Designing a minibinder against a Devosia polyketide cyclase

The starting design is a 65-residue minibinder whose four helices lie across a polyketide cyclase from Devosia.

Target sequence: MLEPHAIETYIDKPVTEVYRFLASPWNYPRWAAINAATFRQIGPLEWAGDTEFGPRIVRFSPPNGEGILDHAVYKAGEEPVMMPLRVTVDGNRTLVTFVFYRRPGMDDEQLASALEWIRTDFTALKSLLEV

Starting design: LTIEEIAKLSEKEFEEWSKKEAEKVSAEKWEKNDKKKNKKYRKLIKRALKRGFTIDEVAEFLDVI

Folding the sequences together gives this model.
């Protein structure tokens, strides 16, 4: 099993509101690193768009009552790997959790950069939903 | 809609709901936020390139979410 790293943020909003925002694929470019102008639906759960690293497909979880927002970001022709993203109740606020697994050959500096990227996503998300 | 009600939407209903839900976001707030986050992403990429990684190598460790 690869080494897991949980990245968490608290959003000062009810879990229903956070789930509604994240469950809509139209919102994905607003908090994640994909070009909104290029982001378009290509299947029931699949959307395509351009990133700083070239084109990607995003596969979303179907809507569910569990707060599960797992998604995959992958190149066309590759096997998608769903990465864990969950929202859970924390009193009157929401805990958002993403689990990043250290990839084979990834050193500590590369890992730290990946975690910083994810925290940038979460900072954007928190800023959009609060106030 | 509650989380449970969203879970029960048909595929077509979900597509309609999700588009309408996304219209609630302030364009001005999103534009400001978008500039901040994209500046940070580019800073992370630039830092990795300065350390001698190729763009393909950077993609392998920063293309994460």
């Amino acid at each position: 099993m690869l080494e897991p790293h949980a990245i968490e943020t608290y959003i000062d909003k009810p879990v229903t509101e956070v789930y509604r925002f994240l469950a809509s694929p139209w919102n994905y470019p607003r908090w994640a690193a994909i070009n909104a102008a290029t982001f378009r639906q290509i299947g029931p759960l699949e959307w395509a768009g351009d990133t700083e690293f070239g084109p990607r497909i995003v596969r979303f979880s179907p809507p569910n009552g569990e707060g599960i927002l797992d998604h995959a970001v992958y190149k066309a022709g590759e096997e998608p790997v769903m990465m864990p993203l969950r929202v859970t109740v924390d009193g009157n606020r929401t805990l958002v959790t993403f689990v990043f697994y250290r990839r084979p050959g990834m050193d500590d500096e590369q890992l730290a950069s990946a975690l910083e990227w994810i925290r940038t996503d979460f900072t954007a998300l928190k800023s959009l939903l609060e106030v | 809609l509650t989380i449970e009600e969203i879970a029960k939407l048909s595929e077509k209903e979900f597509e309609e709901w999700s588009k309408k839900e996304a219209e609630k976001v302030s364009a001005e707030k999103w534009e400001k936020n978008d500039k901040k986050k994209n500046k940070k992403y580019r800073k992370l990429i630039k830092r990795a390139l300065k350390r001698g990684f190729t763009i393909d190598e950077v993609a392998e460790f920063l293309d994460v979410i």

All structures here are computed, and every shift in binding is a prediction, with no measurement behind it.

The binder's first two helices cover the target around Y19, R20 and W26. Its third helix runs along the target helix bearing W117, D121 and A124, and its fourth rests on target F53. The tail ends among target W31, F98 and F100. Each candidate applies mutations to the running best binder, which at first is the starting design.

What does W30A+Y41H do? It is predicted to be neutral and is set aside. Binder H41 keeps the tyrosine's hydrogen bond to target D121 and its packing on target W117, but loses a bond to the backbone of target W31. Binder A30 still touches target R30, though no longer A36.

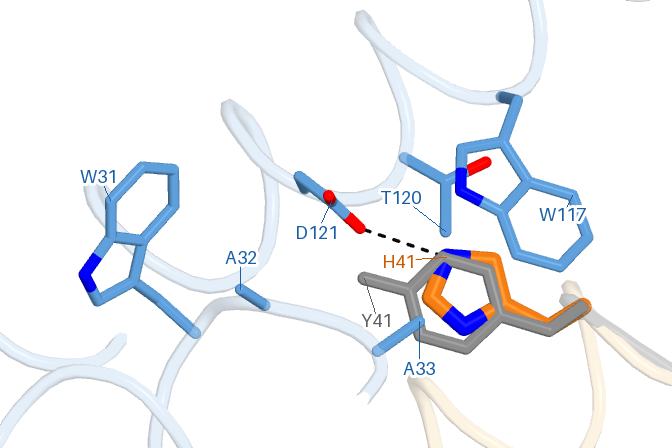
Y41H among target W31, W117 and D121, with the old side chain gray, the new one orange and the target's residues blue. In every panel, a dashed line is a polar contact in that particular model; the text counts only contacts that most of the models share.

How does Y41A+I55W fare? It brings a large predicted loss. Alanine at binder position 41 loses both hydrogen bonds and touches only target W117, while binder W55 adds target E52 to its contact with target F53. Emptying the tyrosine's site is the likelier cause, though the two mutations are not tested apart.

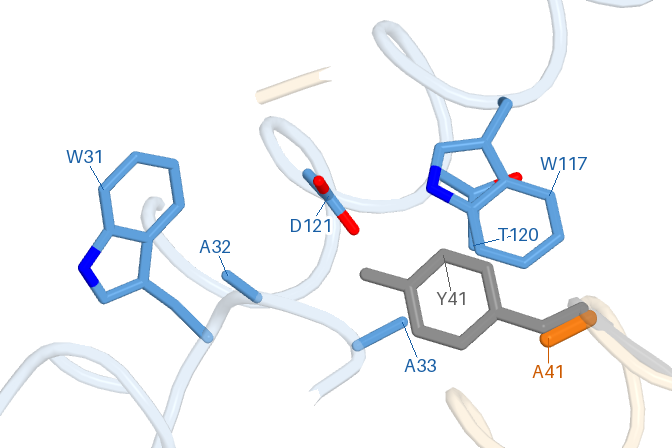
Y41A with target W31, W117 and D121.

Would E21Y+I55M help or hurt? It is expected to hurt. Binder Y21 packs against target R20 and F21, but an uncharged ring cannot keep the glutamate's salt bridge to that arginine, which may explain the decline. Binder M55 meets target F53 as the isoleucine does.

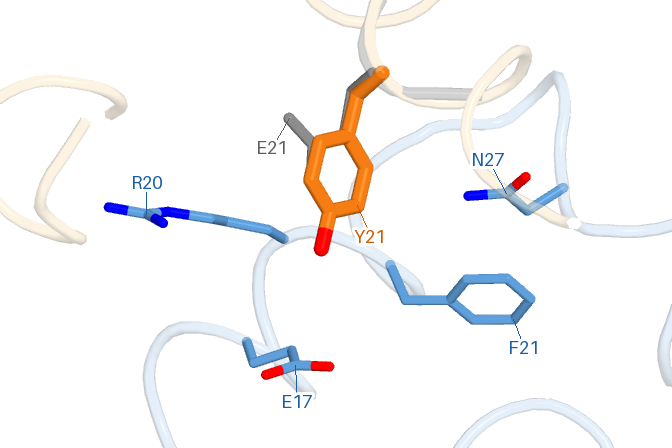
E21Y beside target R20 and F21.

What happens with K37V+L62I? This candidate badly underperforms in silico. Binder K37 donates hydrogen bonds to the backbone of target P29, R30 and A32, whereas the short, nonpolar valine only touches target A124. Isoleucine at binder position 62 gains a backbone hydrogen bond to target W117 but leaves target F53 and S113. Either set of lost contacts could matter.

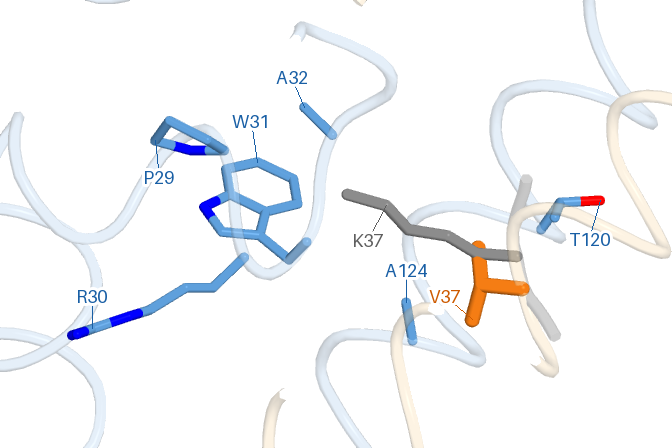
K37V with target P29, R30, A32 and A124.

Where does V25L+W30R land? It is about level with the running best in silico and is not kept. Binder L25 trades target F21 for L128. The new binder arginine sits close to the like charge of target R30, but binder D34 gains a salt bridge to that same target residue, perhaps offsetting the repulsion.

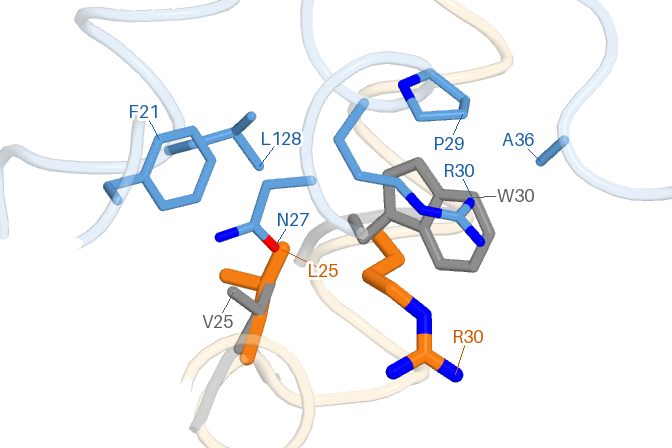
V25L+W30R near target F21, R30 and L128.

And F14M+L62E? The pair is predicted to be strongly deleterious. Binder E62 forms hydrogen bonds with target S113 and W117, yet it places a charge against the rings of target F53 and W117, where shedding water is probably costly. Binder M14 also exchanges target P25 for A23, so the blame may be shared.

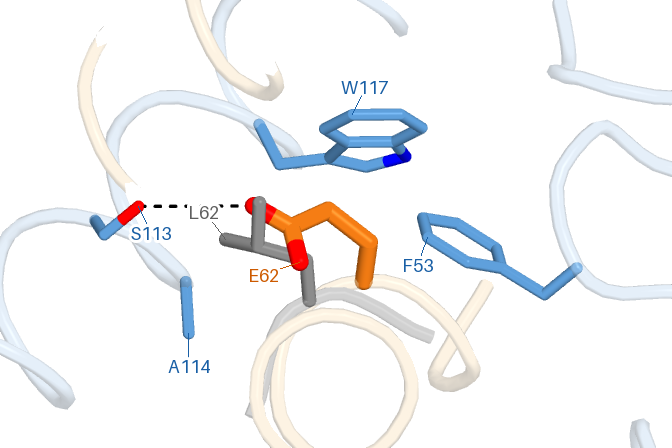
L62E with target F53, S113 and W117.

What comes of Y41W+A59L? The result is a large predicted loss. The binder cannot be placed reliably on the target, so there are no new contacts to interpret. Tryptophan may be too bulky for the tyrosine's site, or leucine may crowd target F53, but both ideas are conjecture.

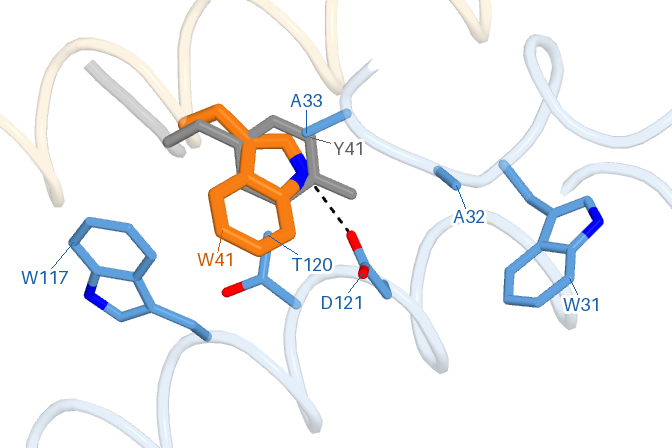
Y41W with target W31, W117 and D121.

How does Y41H+R42K compare? It outperforms the starting design in silico and becomes the running best, so both mutations carry forward. Binder H41 again holds the hydrogen bond to target D121, and binder K42 preserves the salt bridge to target E52. Farther along, binder L62 gains a backbone hydrogen bond to target W117, and binder V64 reaches target A114. Since Y41H also appears in a neutral pair, neither mutation can claim the gain alone.

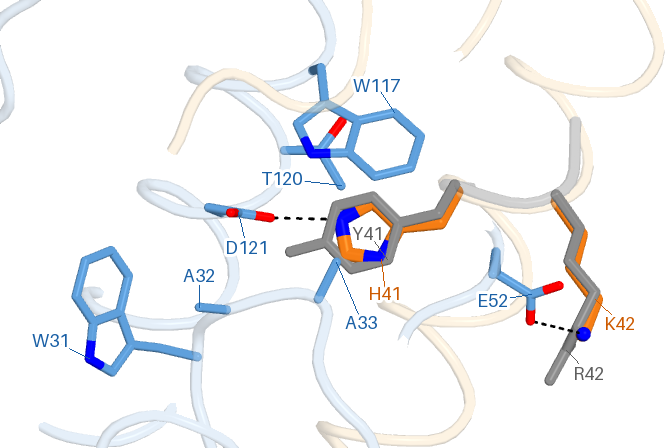
Y41H+R42K with target E52, W117 and D121.

What is the effect of K24R+I65V? It is expected to hurt considerably, although both swaps are conservative. The shorter valine at the binder's tip loses packing against target D121 and a backbone hydrogen bond to target H71. Binder R24 remains a positive charge near target R20, so the tip seems the more probable source.

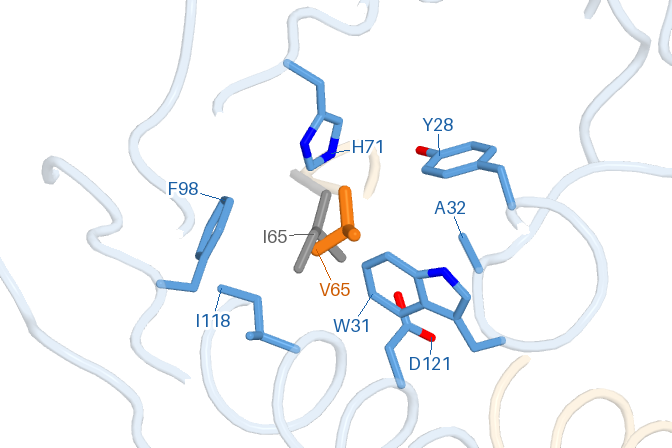
I65V among target W31, H71, F98 and D121.

How about E21R+A22K? It underperforms by a wide margin in silico. Binder position 21 gives up its salt bridge to target R20, and position 22 loses its packing on target W26 and its backbone hydrogen bond to target R30. Both new side chains merely graze the target, plausibly because its arginines repel them.

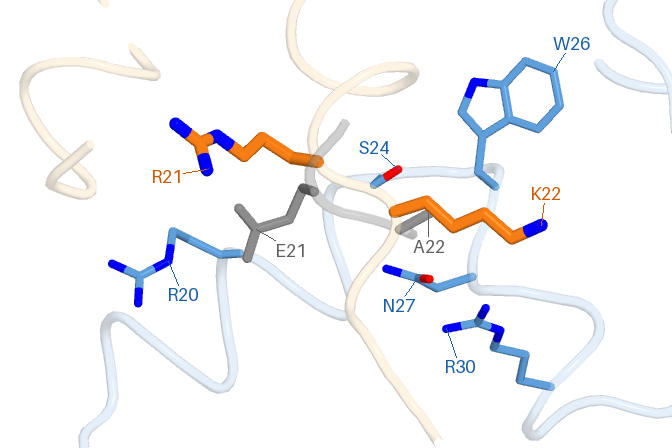
E21R+A22K near target R20, W26 and R30.

What does S18T+I65P yield? A steep predicted loss follows. Binder T18 keeps the serine's contacts with target S24 and adds P25. Proline at the binder's tip loses the backbone hydrogen bonds to target Y28 and H71, along with packing on target W31 and I118. Its rigid ring and missing amide hydrogen probably suit this site poorly.

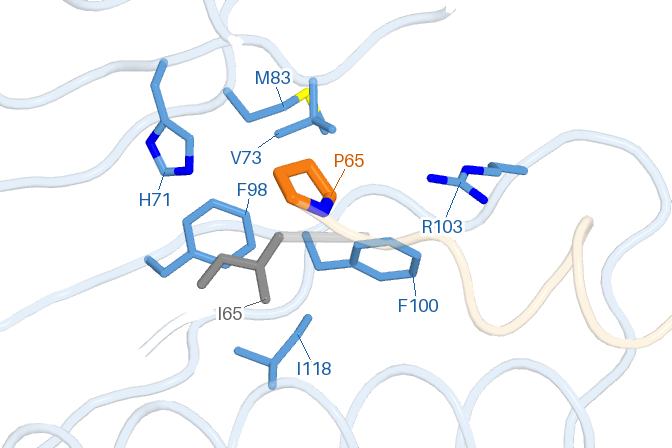
I65P with target H71, M83 and F98.

Which way does E11H+H41I go? It is predicted to be highly deleterious. No dependable binding arrangement emerges, leaving the cause uncertain. Isoleucine cannot make the histidine's side-chain hydrogen bond to target D121, but replacing binder E11, which rests on target P44, may also contribute.

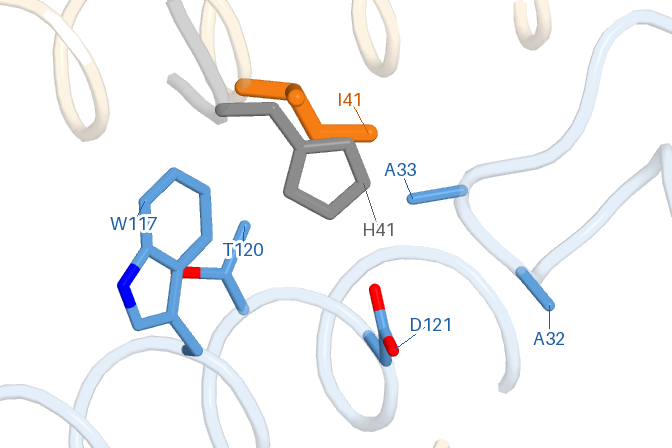
H41I with target W117, T120 and D121.

What follows from K29V+R51F? The candidate underperforms the running best in silico. Binder K29 hydrogen-bonds to the backbone of target S127 and L128 at the end of a helix, where exposed carbonyls welcome a positive charge. Valine retains only a contact with target V131. Binder F51 packs more closely on target E109 than the arginine does, apparently without making up the difference.

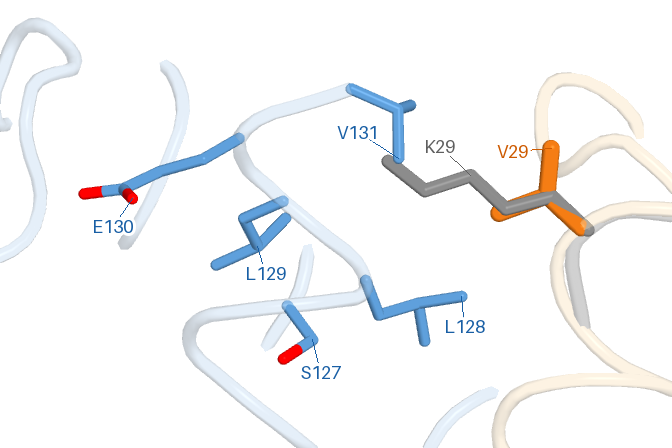
K29V beside target S127, L128 and V131.

How does E15H+L62R turn out? It is expected to hurt severely. Binder H15 keeps the hydrogen bond to target Q41, and binder R62 makes new ones to target Y28 and the backbone of A33 while leaving S113. The added bonds do not account for the outcome, but the cost of burying a charge beside target F53 and W117 might.

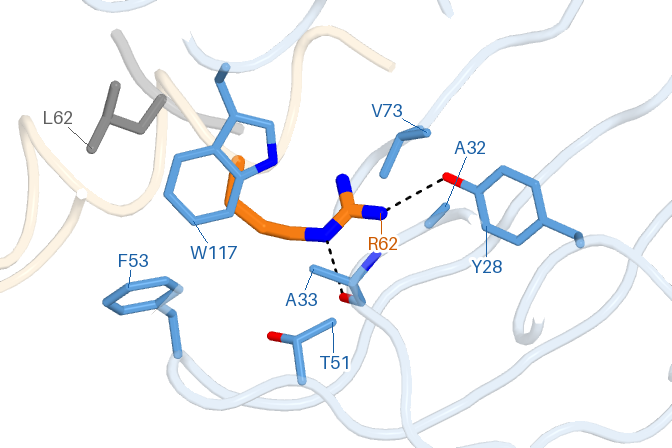
L62R among target Y28, A33, F53 and W117.

Does N33Q+K37R change the picture? It gives a predicted loss. Binder R37 keeps the lysine's bonds to the target backbone and adds a salt bridge to target D121. Binder Q33, however, loses the asparagine's hydrogen bonds to target A124 and S127. Such bonds depend on geometry, so the longer side chains may fit less well.

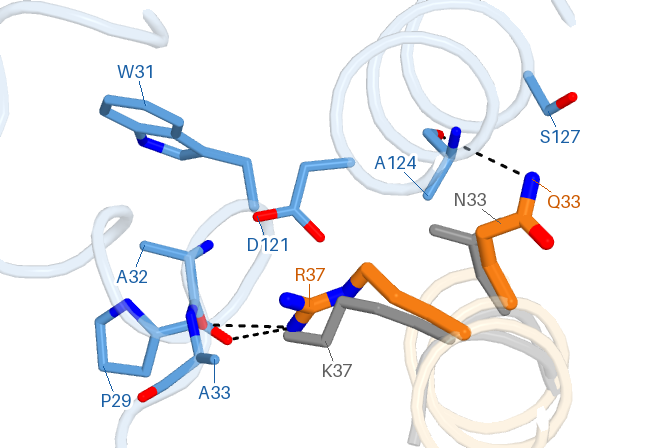
N33Q+K37R with target D121, A124 and S127.

What about I3M+F53Y? It is predicted to be beneficial, and both mutations join the running best. Binder Y53 stays against target Q110 and gains packing and a hydrogen bond with target E109, a natural partner for its hydroxyl. Binder M3 keeps target Y19 and G65 but lets go of T16. The new bond is an appealing explanation, though no candidate isolates it.

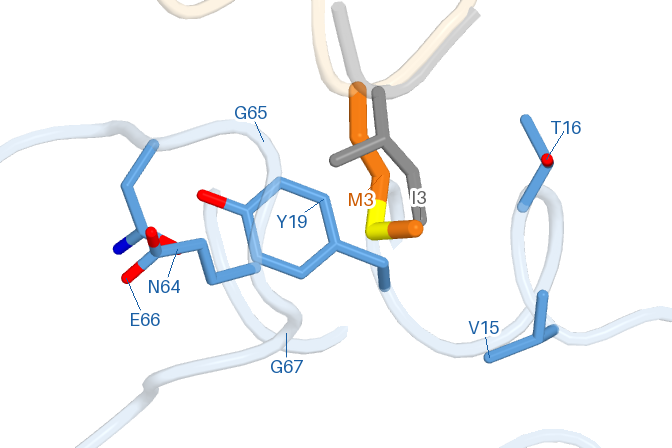
I3M near target T16, Y19 and G65.

How does A7P+D34F perform? It falls far short of the running best in silico. Binder P7 still touches target N64, and binder F34, like the aspartate, only brushes target P29. Elsewhere, binder K37 and L62 lose hydrogen bonds to target P29 and W117, respectively. Contacts at the mutated sites explain little, though proline may disturb the first helix.

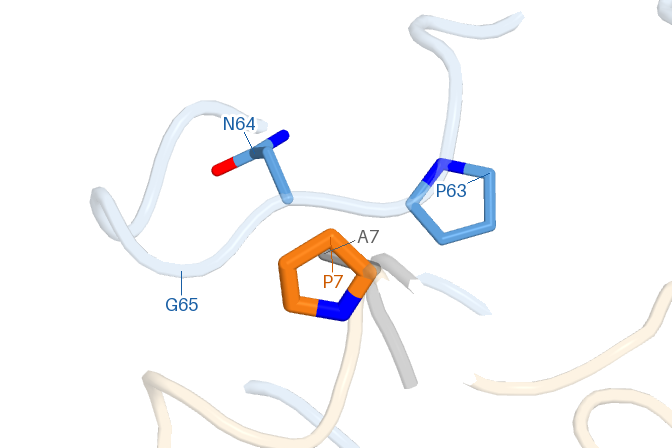
A7P beside target P63, N64 and G65.

The best design overall carries I3M+Y41H+R42K+F53Y. It outperforms the start in silico, and its interface is modelled with confidence.

Final design: LTMEEIAKLSEKEFEEWSKKEAEKVSAEKWEKNDKKKNKKHKKLIKRALKRGYTIDEVAEFLDVI

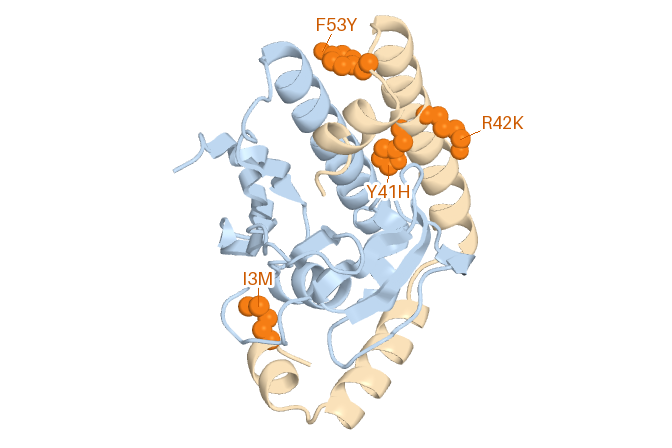
The final complex, with the target pale blue, the binder pale orange and the side chains that differ from the start as orange spheres.

Because the mutations come in pairs, what this target wants at any one position is an inference. At the center of the interface, the predictions favor histidine or tyrosine at binder position 41, a modest ring that packs on target W117 and hydrogen-bonds to target D121. They favor leucine at binder position 62, against target F53 and W117, and isoleucine at 65, among target W31, F98 and I118.

Around this core, they favor binder K29, N33 and K37 for bonds to the target backbone, glutamate at 21 facing target R20, and a positive charge at 42 facing target E52. Binder Y53 and M3 are expected to help together, while binder position 30 appears tolerant. The predictions argue against alanine, isoleucine or tryptophan at binder position 41, charge or beta-branching at 62, valine or proline at the tip, proline in the first helix, and added positive charge at 21 and 22.